# A minibinder against a fungal tautomerase-like protein

A glutamate sat in the middle of the binding site, with an arginine one helical turn to one side and a pair of alanines a turn to the other. It belonged to the target, a tautomerase cis-CaaD-like domain-containing protein from Mycosphaerellales. Every structure and binding verdict here came from prediction, not measurement.

Target sequence: MPTYVVTHHTNRLQPAQKTNIVQAITQIHSQEGRAPQYLVQVIFNPIPPGDWFINARPVPADQIWIRGDIRPGRTEEQKNRLCERMTAECAAAVGIEGSFVWVYIVDADKTSEFGKVLPKPGEEAKWLEEIDGSVRERYGF

Starting binder, 70 residues: MSPAERAEDARLEAFISRLLDNVSSNPKAFRNFARVLPYKISDLSPASKERVREKARGIAASLGLTDVKV

This is the structural model for those sequences.
Amino acid sequence: MPTYVVTHHTNRLQPAQKTNIVQAITQIHSQEGRAPQYLVQVIFNPIPPGDWFINARPVPADQIWIRGDIRPGRTEEQKNRLCERMTAECAAAVGIEGSFVWVYIVDADKTSEFGKVLPKPGEEAKWLEEIDGSVRERYGF
Amino acid sequence: MSPAERAEDARLEAFISRLLDNVSSNPKAFRNFARVLPYKISDLSPASKERVREKARGIAASLGLTDVKV
């Protein structure tokens, strides 16, 4: 259900670092977001030098931006903890300081997944039960 | 614990140990990770939690950090 996009400098992240980030994001969202791990999507978005700026200056090589589109209905404290954990744990996954990491969490009011429109927040259980067996097999859940 | 649950517990512990290694020489990074460590380890077995906490305390000591609670 959530989608996290990890924006990073081209070639900055090695495959093992990407695996560490995926494991971190998936576990954080499972613990804080109450979503099954198999519904967590993580995408890496490489940005070439010269295309990414903060304060009108090129970002440092270590810059990371995580944008999470999540189901609505979480409290301010839950979202604060998501931001805090994503910052600290993804920074640890790369071996950098947390000050390089930006995290945006946004409620996504309307989504479609596996070819089906998601219901109102809080009604996901029936929708999950209706996921086709061929889809479950495709993604291993 | 079932064999599957024991295997997942061990995988999580190993992953957290790798994250601790990644920050073990950087006091600022370690401090930030230590603040969220209680949440990250919440689903580990009691034995796995203690091994992680012991490792984190060792890192804090090696960095000379006496004010970090793990």
């Amino acid at each position: 259900m959530p989608t996290y996009v990890v924006t990073h400098h081209t070639n900055r992240l090695q495959p093992a670092q990407k695996t560490n980030i995926v494991q971190a994001i998936t576990q954080i969202h499972s613990q804080e977001g109450r979503a099954p791990q198999y519904l967590v999507q993580v995408i890496f978005n490489p940005i070439p030098p010269g295309d990414w700026f903060i304060n009108a200056r090129p970002v440092p090589a270590d810059q990371i931006w995580i944008r999470g589109d999540i189901r609505p209905g979480r409290t301010e404290e839950q979202k604060n903890r998501l931001c805090e954990r994503m910052t600290a744990e993804c920074a640890a996954a790369v071996g950098i300081e947390g000050s390089f990491v930006w995290v945006y969490i946004v409620d996504a009011d309307k989504t479609s997944e596996f070819g089906k429109v998601l219901p109102k927040p809080g009604e996901e259980a029936k929708w999950l039960e209706e996921i086709d067996g061929s889809v479950r097999e495709r993604y291993g859940f | 614990m079932s064999p599957a649950e024991r295997a997942e517990d061990a995988r999580l512990e190993a992953f957290i140990s790798r994250l601790l290694d990644n920050v073990s020489s950087n006091p600022k990074a370690f401090r930030n990770f230590a603040r969220v460590l209680p949440y990250k380890i919440s689903d580990l077995s009691p034995a796995s939690k203690e091994r992680v906490r012991e490792k984190a305390r060792g890192i804090a000591a090696s960095l000379g950090l006496t004010d970090v609670k793990v």

That glutamate, target E89, faced the binder's second helix. Each round applied replacements to the parent sequence, meaning the best design up to that point.

## The two contact helices

In round 1, Y39->I increased predicted affinity and entered the parent sequence. On binder helix 2, the tyrosine had lain against target R81 and R85, hydrogen-bonding to R81 and, through its backbone, to target Q31. Isoleucine kept only the R85 contact, while binder L12 and S42 lost their contacts with target Q27 and Q31, respectively. These losses did not explain the gain.

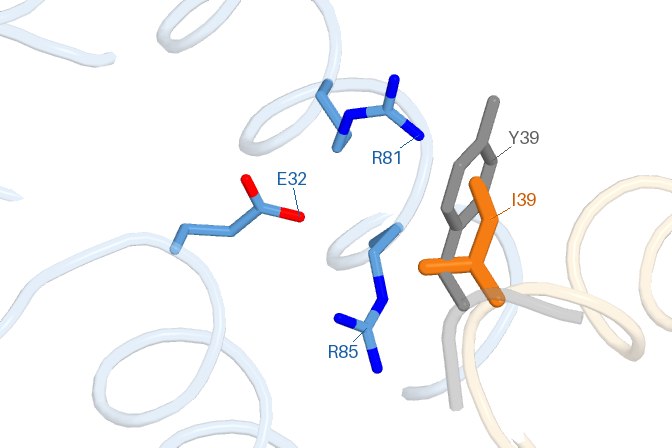
Y39->I near target E32, R81 and R85, with the old side chain gray, the new one orange and target residues blue. Here and below, any dashes link polar atoms that lie close in one sampled model; a bond that most other predictions lack is treated as absent in the text.

Round 2 tried F15->D, and the binder became far less likely to bind, by the model. On helix 1, the phenylalanine had covered target N20, Q23 and A24, whereas the variant could not be placed reliably. A short, charged side chain was probably a poor substitute for a ring that shielded this uncharged patch from water.

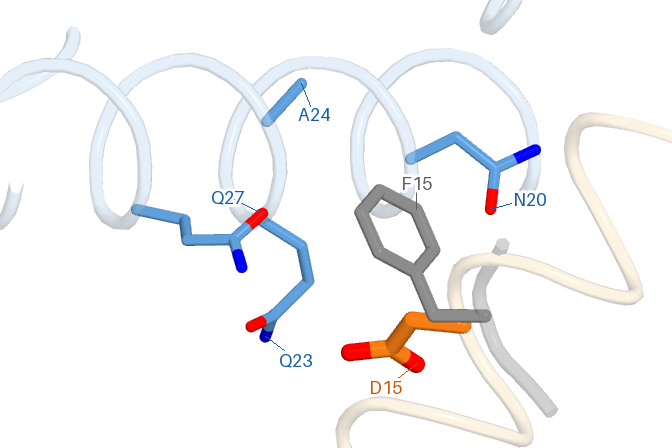
F15->D beside target N20, Q23, A24 and Q27.

With V23->P and K28->S in round 3, predicted affinity decreased sharply. Binder V23 had rested on target A92, and binder K28 on target E97, but no dependable arrangement emerged for the variant. Proline lacks the backbone hydrogen that helices use for bonding and may have distorted helix 1, although shortening the lysine could also have mattered.

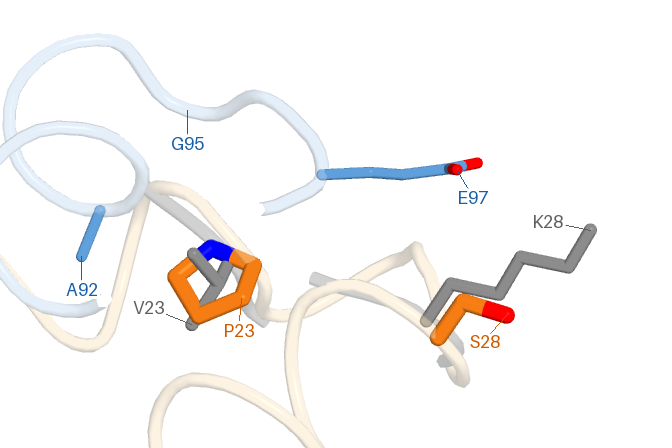
V23->P and K28->S, with the variant laid onto the earlier design's pose, near target A92, G95 and E97.

Round 4 paired L12->F with A29->M, and predicted affinity decreased. Both original residues had only grazed the target. The phenylalanine now leaned on target Q27, and the methionine spread over the target loop of G95, I96 and E97. Added contact was thus no guarantee of improvement, though neither replacement could be blamed alone.

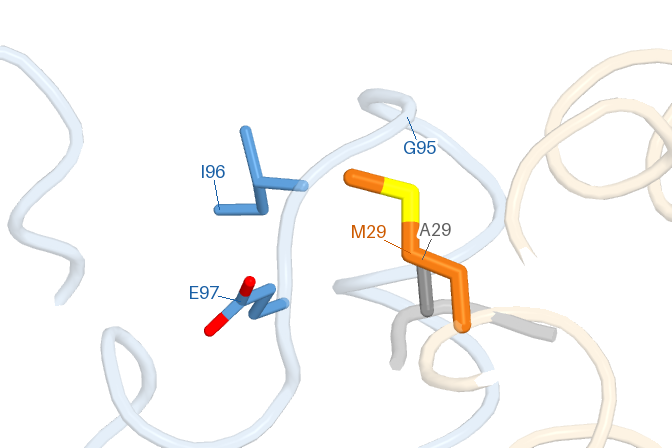
A29->M against target G95, I96 and E97.

## The target's charged helix and neighboring loop

Round 5 combined N32->D and K40->A, making the binder more likely to bind, by the model; both were carried forward. On helix 2, position 32 traded contact with target A88 for a hydrogen bond to the backbone of target G98, a natural role for a carboxylate. Binder K40 had hydrogen-bonded to target Q27 and formed a salt bridge with target E89, but it also lay near the positive target R85. Alanine made little contact, while binder L12 and A29 settled against target Q27 and I96, respectively. The new backbone bond, relief of repulsion, or both could have accounted for the gain.

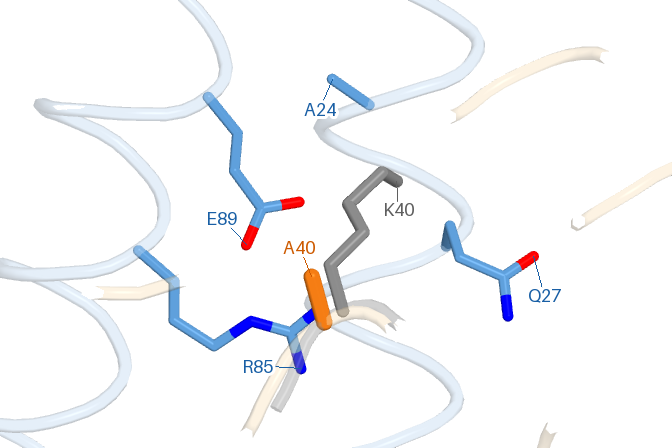
K40->A among target A24, Q27, R85 and E89.

N22->A and A40->E, in round 6, greatly decreased predicted affinity. On helix 1, alanine gave up the asparagine's hydrogen bonds to the backbone of target A92 and A93. The glutamate mirrored the earlier lysine's conflict, pairing with target R85 while approaching the like charge of target E89. New hydrogen bonds from binder R18 to target N20 and from binder N26 to target G95 did not compensate. Either replacement might have driven the loss.

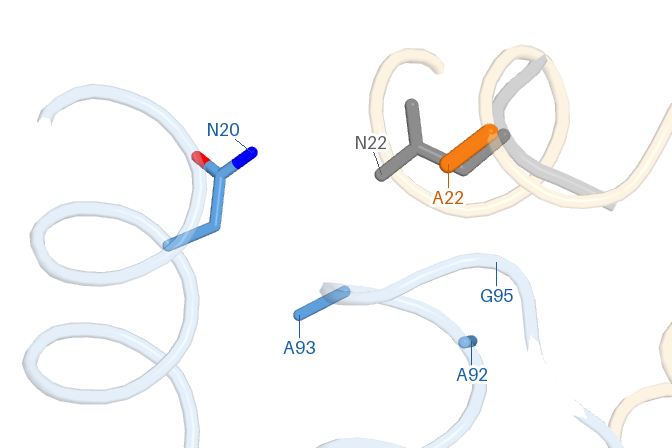
N22->A near target N20, A92, A93 and G95.

Round 7 tested A29->V alone, leaving the binder much less likely to bind, by the model. Alanine had touched target I96, and valine reached target E97 as well. The contacts showed no obvious penalty, but a branched side chain may have fitted poorly where helix 2 ran close to the target loop.

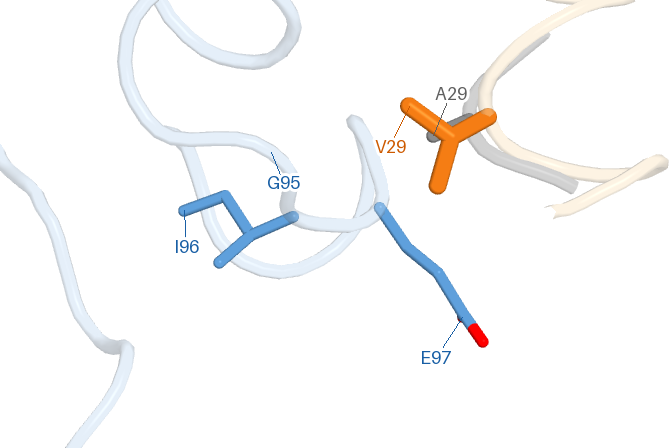
A29->V facing target G95, I96 and E97.

In round 8, E8->M with V36->I decreased predicted affinity. Binder E8 had only brushed target Q27 and Q37, and methionine found no lasting partner. On helix 2, isoleucine met target A88 and E89 just as valine had. Such similar contacts left the decrease unexplained.

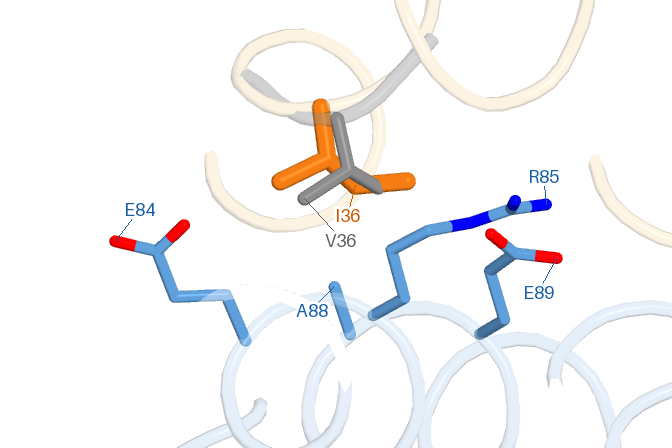
V36->I over target E84, R85, A88 and E89.

## The binder's loops and the nonpolar center

Round 9 introduced N26->L and D43->Q, and predicted affinity decreased steeply. Both positions lay in binder loops: N26 had skimmed target G95, I96 and E97, while D43 had hydrogen-bonded to target Q31. Neither new side chain stayed in contact, and binder A29 parted from target I96. Asparagine and aspartate often stabilize turns, so altered loop shapes may have added to the cost of the lost bond.

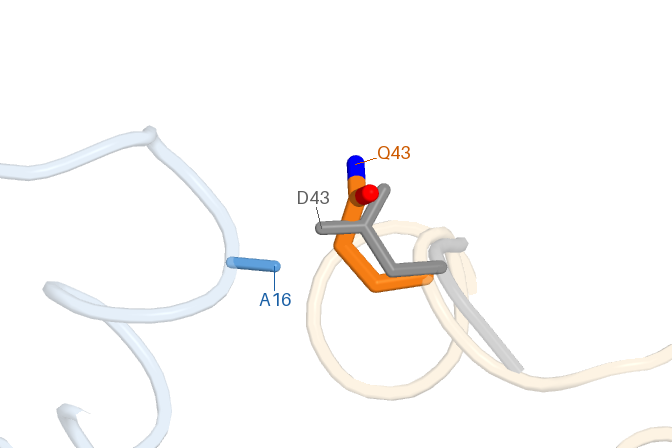
D43->Q, with the old binder laid onto the new pose and target A16 drawn.

After L19->I in round 10, the binder was less likely to bind, by the model. Leucine on helix 1 had sat on target A92 and A93; isoleucine kept those contacts and added target N20. Since the side chains are equal in size, shape was the likely cause, with branching next to the backbone perhaps suiting the helix or the alanine patch less well.

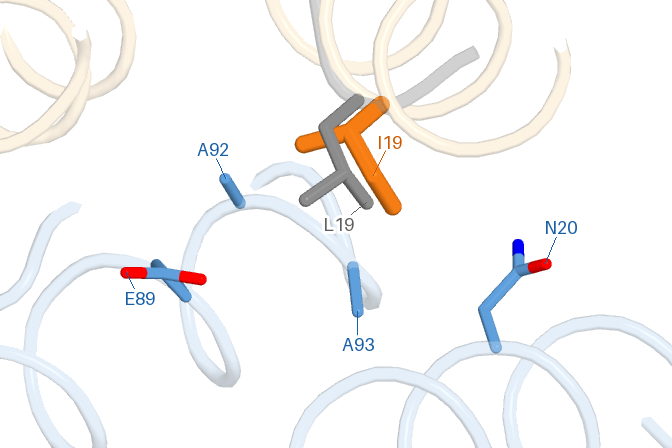
L19->I beside target N20, E89, A92 and A93.

Round 11 brought A29->G and I39->Y, which increased predicted affinity and together entered the parent sequence. Glycine loosened the contact with target I96, and the restored tyrosine lay against target R81 and R85, as isoleucine had in the preceding parent. Binder N26 gained a hydrogen bond to the backbone of target G95, and binder V36 reached target E84. Removing the methyl group may have let the binder loop settle closer. Tyrosine had fared worse in round 1, but in a different background, so the gain could not be assigned to glycine alone.

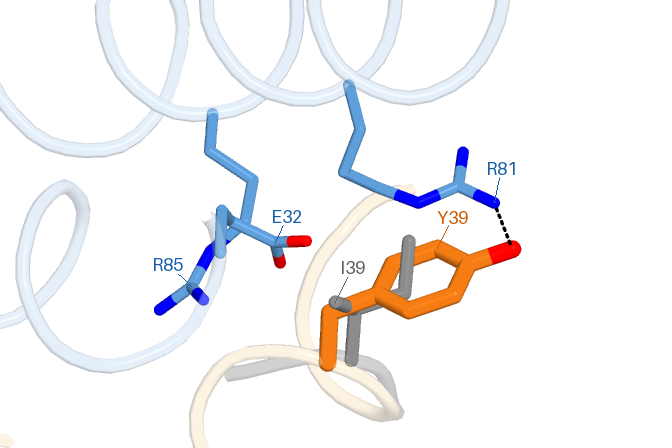
I39->Y near target E32, R81 and R85.

## The glutamine-lined helix and exposed target backbone

In round 12, F15->L and N26->F made the binder less likely to bind, by the model. Leucine retained target Q23 but lost the ring's contacts with target N20 and A24. At position 26, phenylalanine lay across target G95, I96 and E97, but its side chain could not reproduce the asparagine's hydrogen bond to G95.

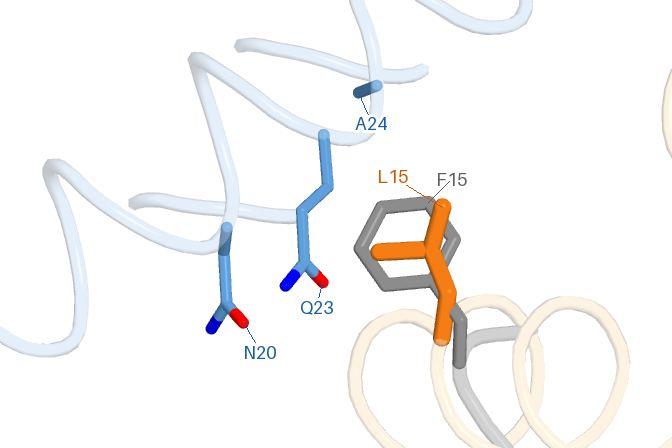
F15->L facing target N20, Q23 and A24.

Round 13 joined L19->I to D32->S, with a large decrease in predicted affinity. Isoleucine again added target N20 to the alanine contacts. Serine lost the bond to target G98 and scarcely reached target A88, while binder N26 lost its bond to target G95. The drop exceeded that for L19->I alone, suggesting that the aspartate mattered, although the parent sequences differed.

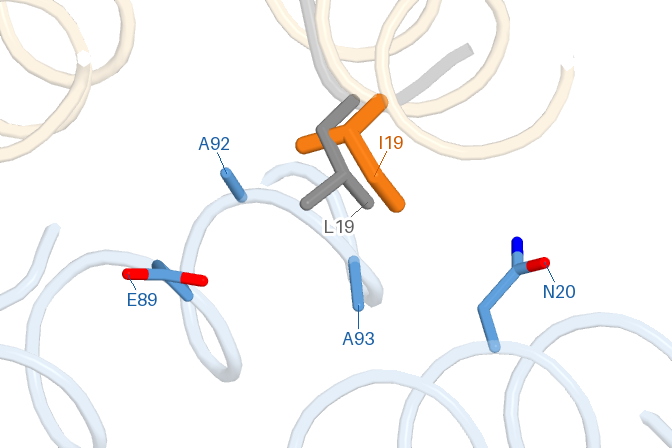
L19->I among target N20, E89, A92 and A93.

With F15->I and D32->Q, the round 14 design was far less likely to bind, by the model. Isoleucine had no stable hold on the patch that phenylalanine had covered. Glutamine preserved the bond to target G98 and touched target A88, and binder R35 formed a salt bridge with target E84. However, binder L12, N26 and K28 lost their respective contacts with target Q27, G95 and E97. The interface had apparently shifted, through either replacement or both.

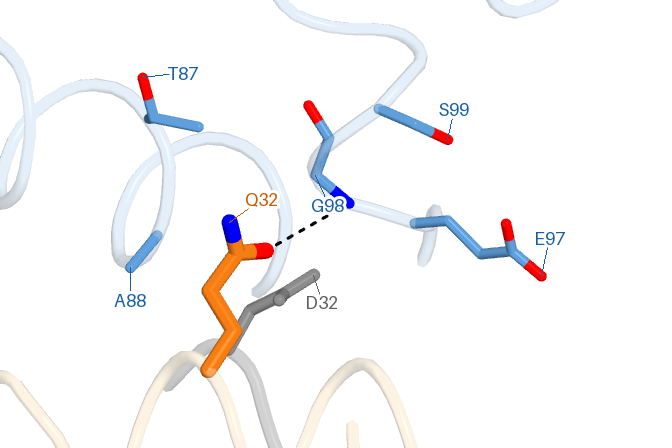
D32->Q near target T87, A88, E97, G98 and S99.

N22->Y, alone in round 15, decreased predicted affinity greatly. Tyrosine rested on target A92 and A93 and hydrogen-bonded to target N20, but the asparagine's bonds to the backbone of those alanines were gone. Together with round 6, this suggested that a compact amide suited the exposed backbone at the end of the target helix.

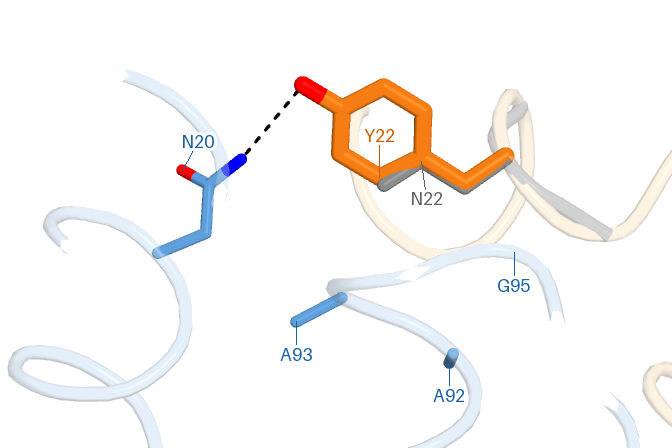
N22->Y beside target N20, A92, A93 and G95.

Round 16 paired F15->L with S48->T and left predicted affinity essentially unchanged, so the parent sequence stayed. Leucine again kept only target Q23, and position 48, on helix 3, made no lasting target contact with either side chain. Leucine therefore seemed tolerable, which pointed toward N26->F as the likelier cost in round 12.

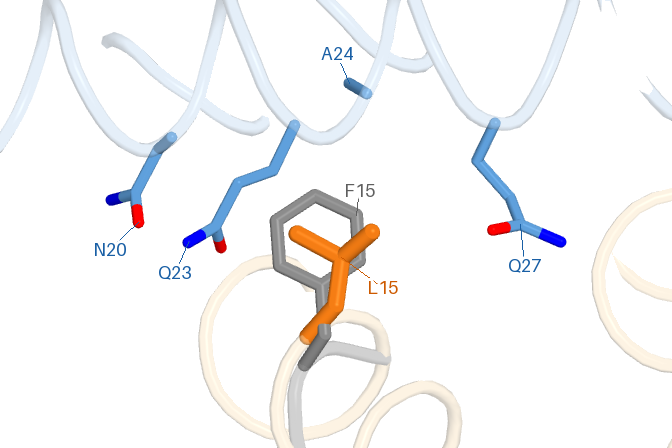
F15->L near target N20, Q23, A24 and Q27.

## The whole interface

The best design came from round 11 and differed from the start by A29->G, N32->D and K40->A. Its interface was confidently modelled, and its predicted affinity had increased greatly over the start.

Final sequence: MSPAERAEDARLEAFISRLLDNVSSNPKGFRDFARVLPYAISDLSPASKERVREKARGIAASLGLTDVKV

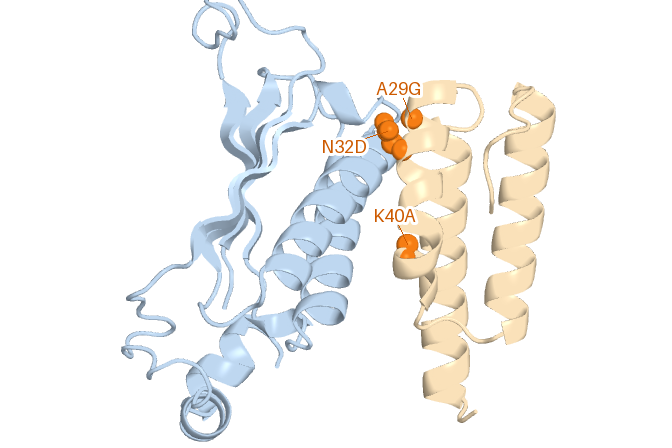
The final complex, with the target pale blue, the binder pale orange and side chains that differ from the start as orange spheres.

The predictions favored a nonpolar center, with binder L19, V23, F33 and V36 along the target helix from E84 to A93. Binder F15 covered target N20, Q23 and A24, with leucine apparently acceptable there, and either tyrosine or isoleucine at binder position 39 could lie against target R85. Around this center they favored short polar side chains: binder N22, N26 and D32 bonding to the target backbone at A92/A93, G95 and G98, and binder D43 bonding to target Q31.

Small residues at binder positions 29 and 40 accompanied the gains, and either charge at 40 met a like charge on the target. The predictions disfavored aspartate at binder position 15, isoleucine at 19 and valine at 29, along with designs that traded hydrogen bonds to the target backbone for bulkier packing.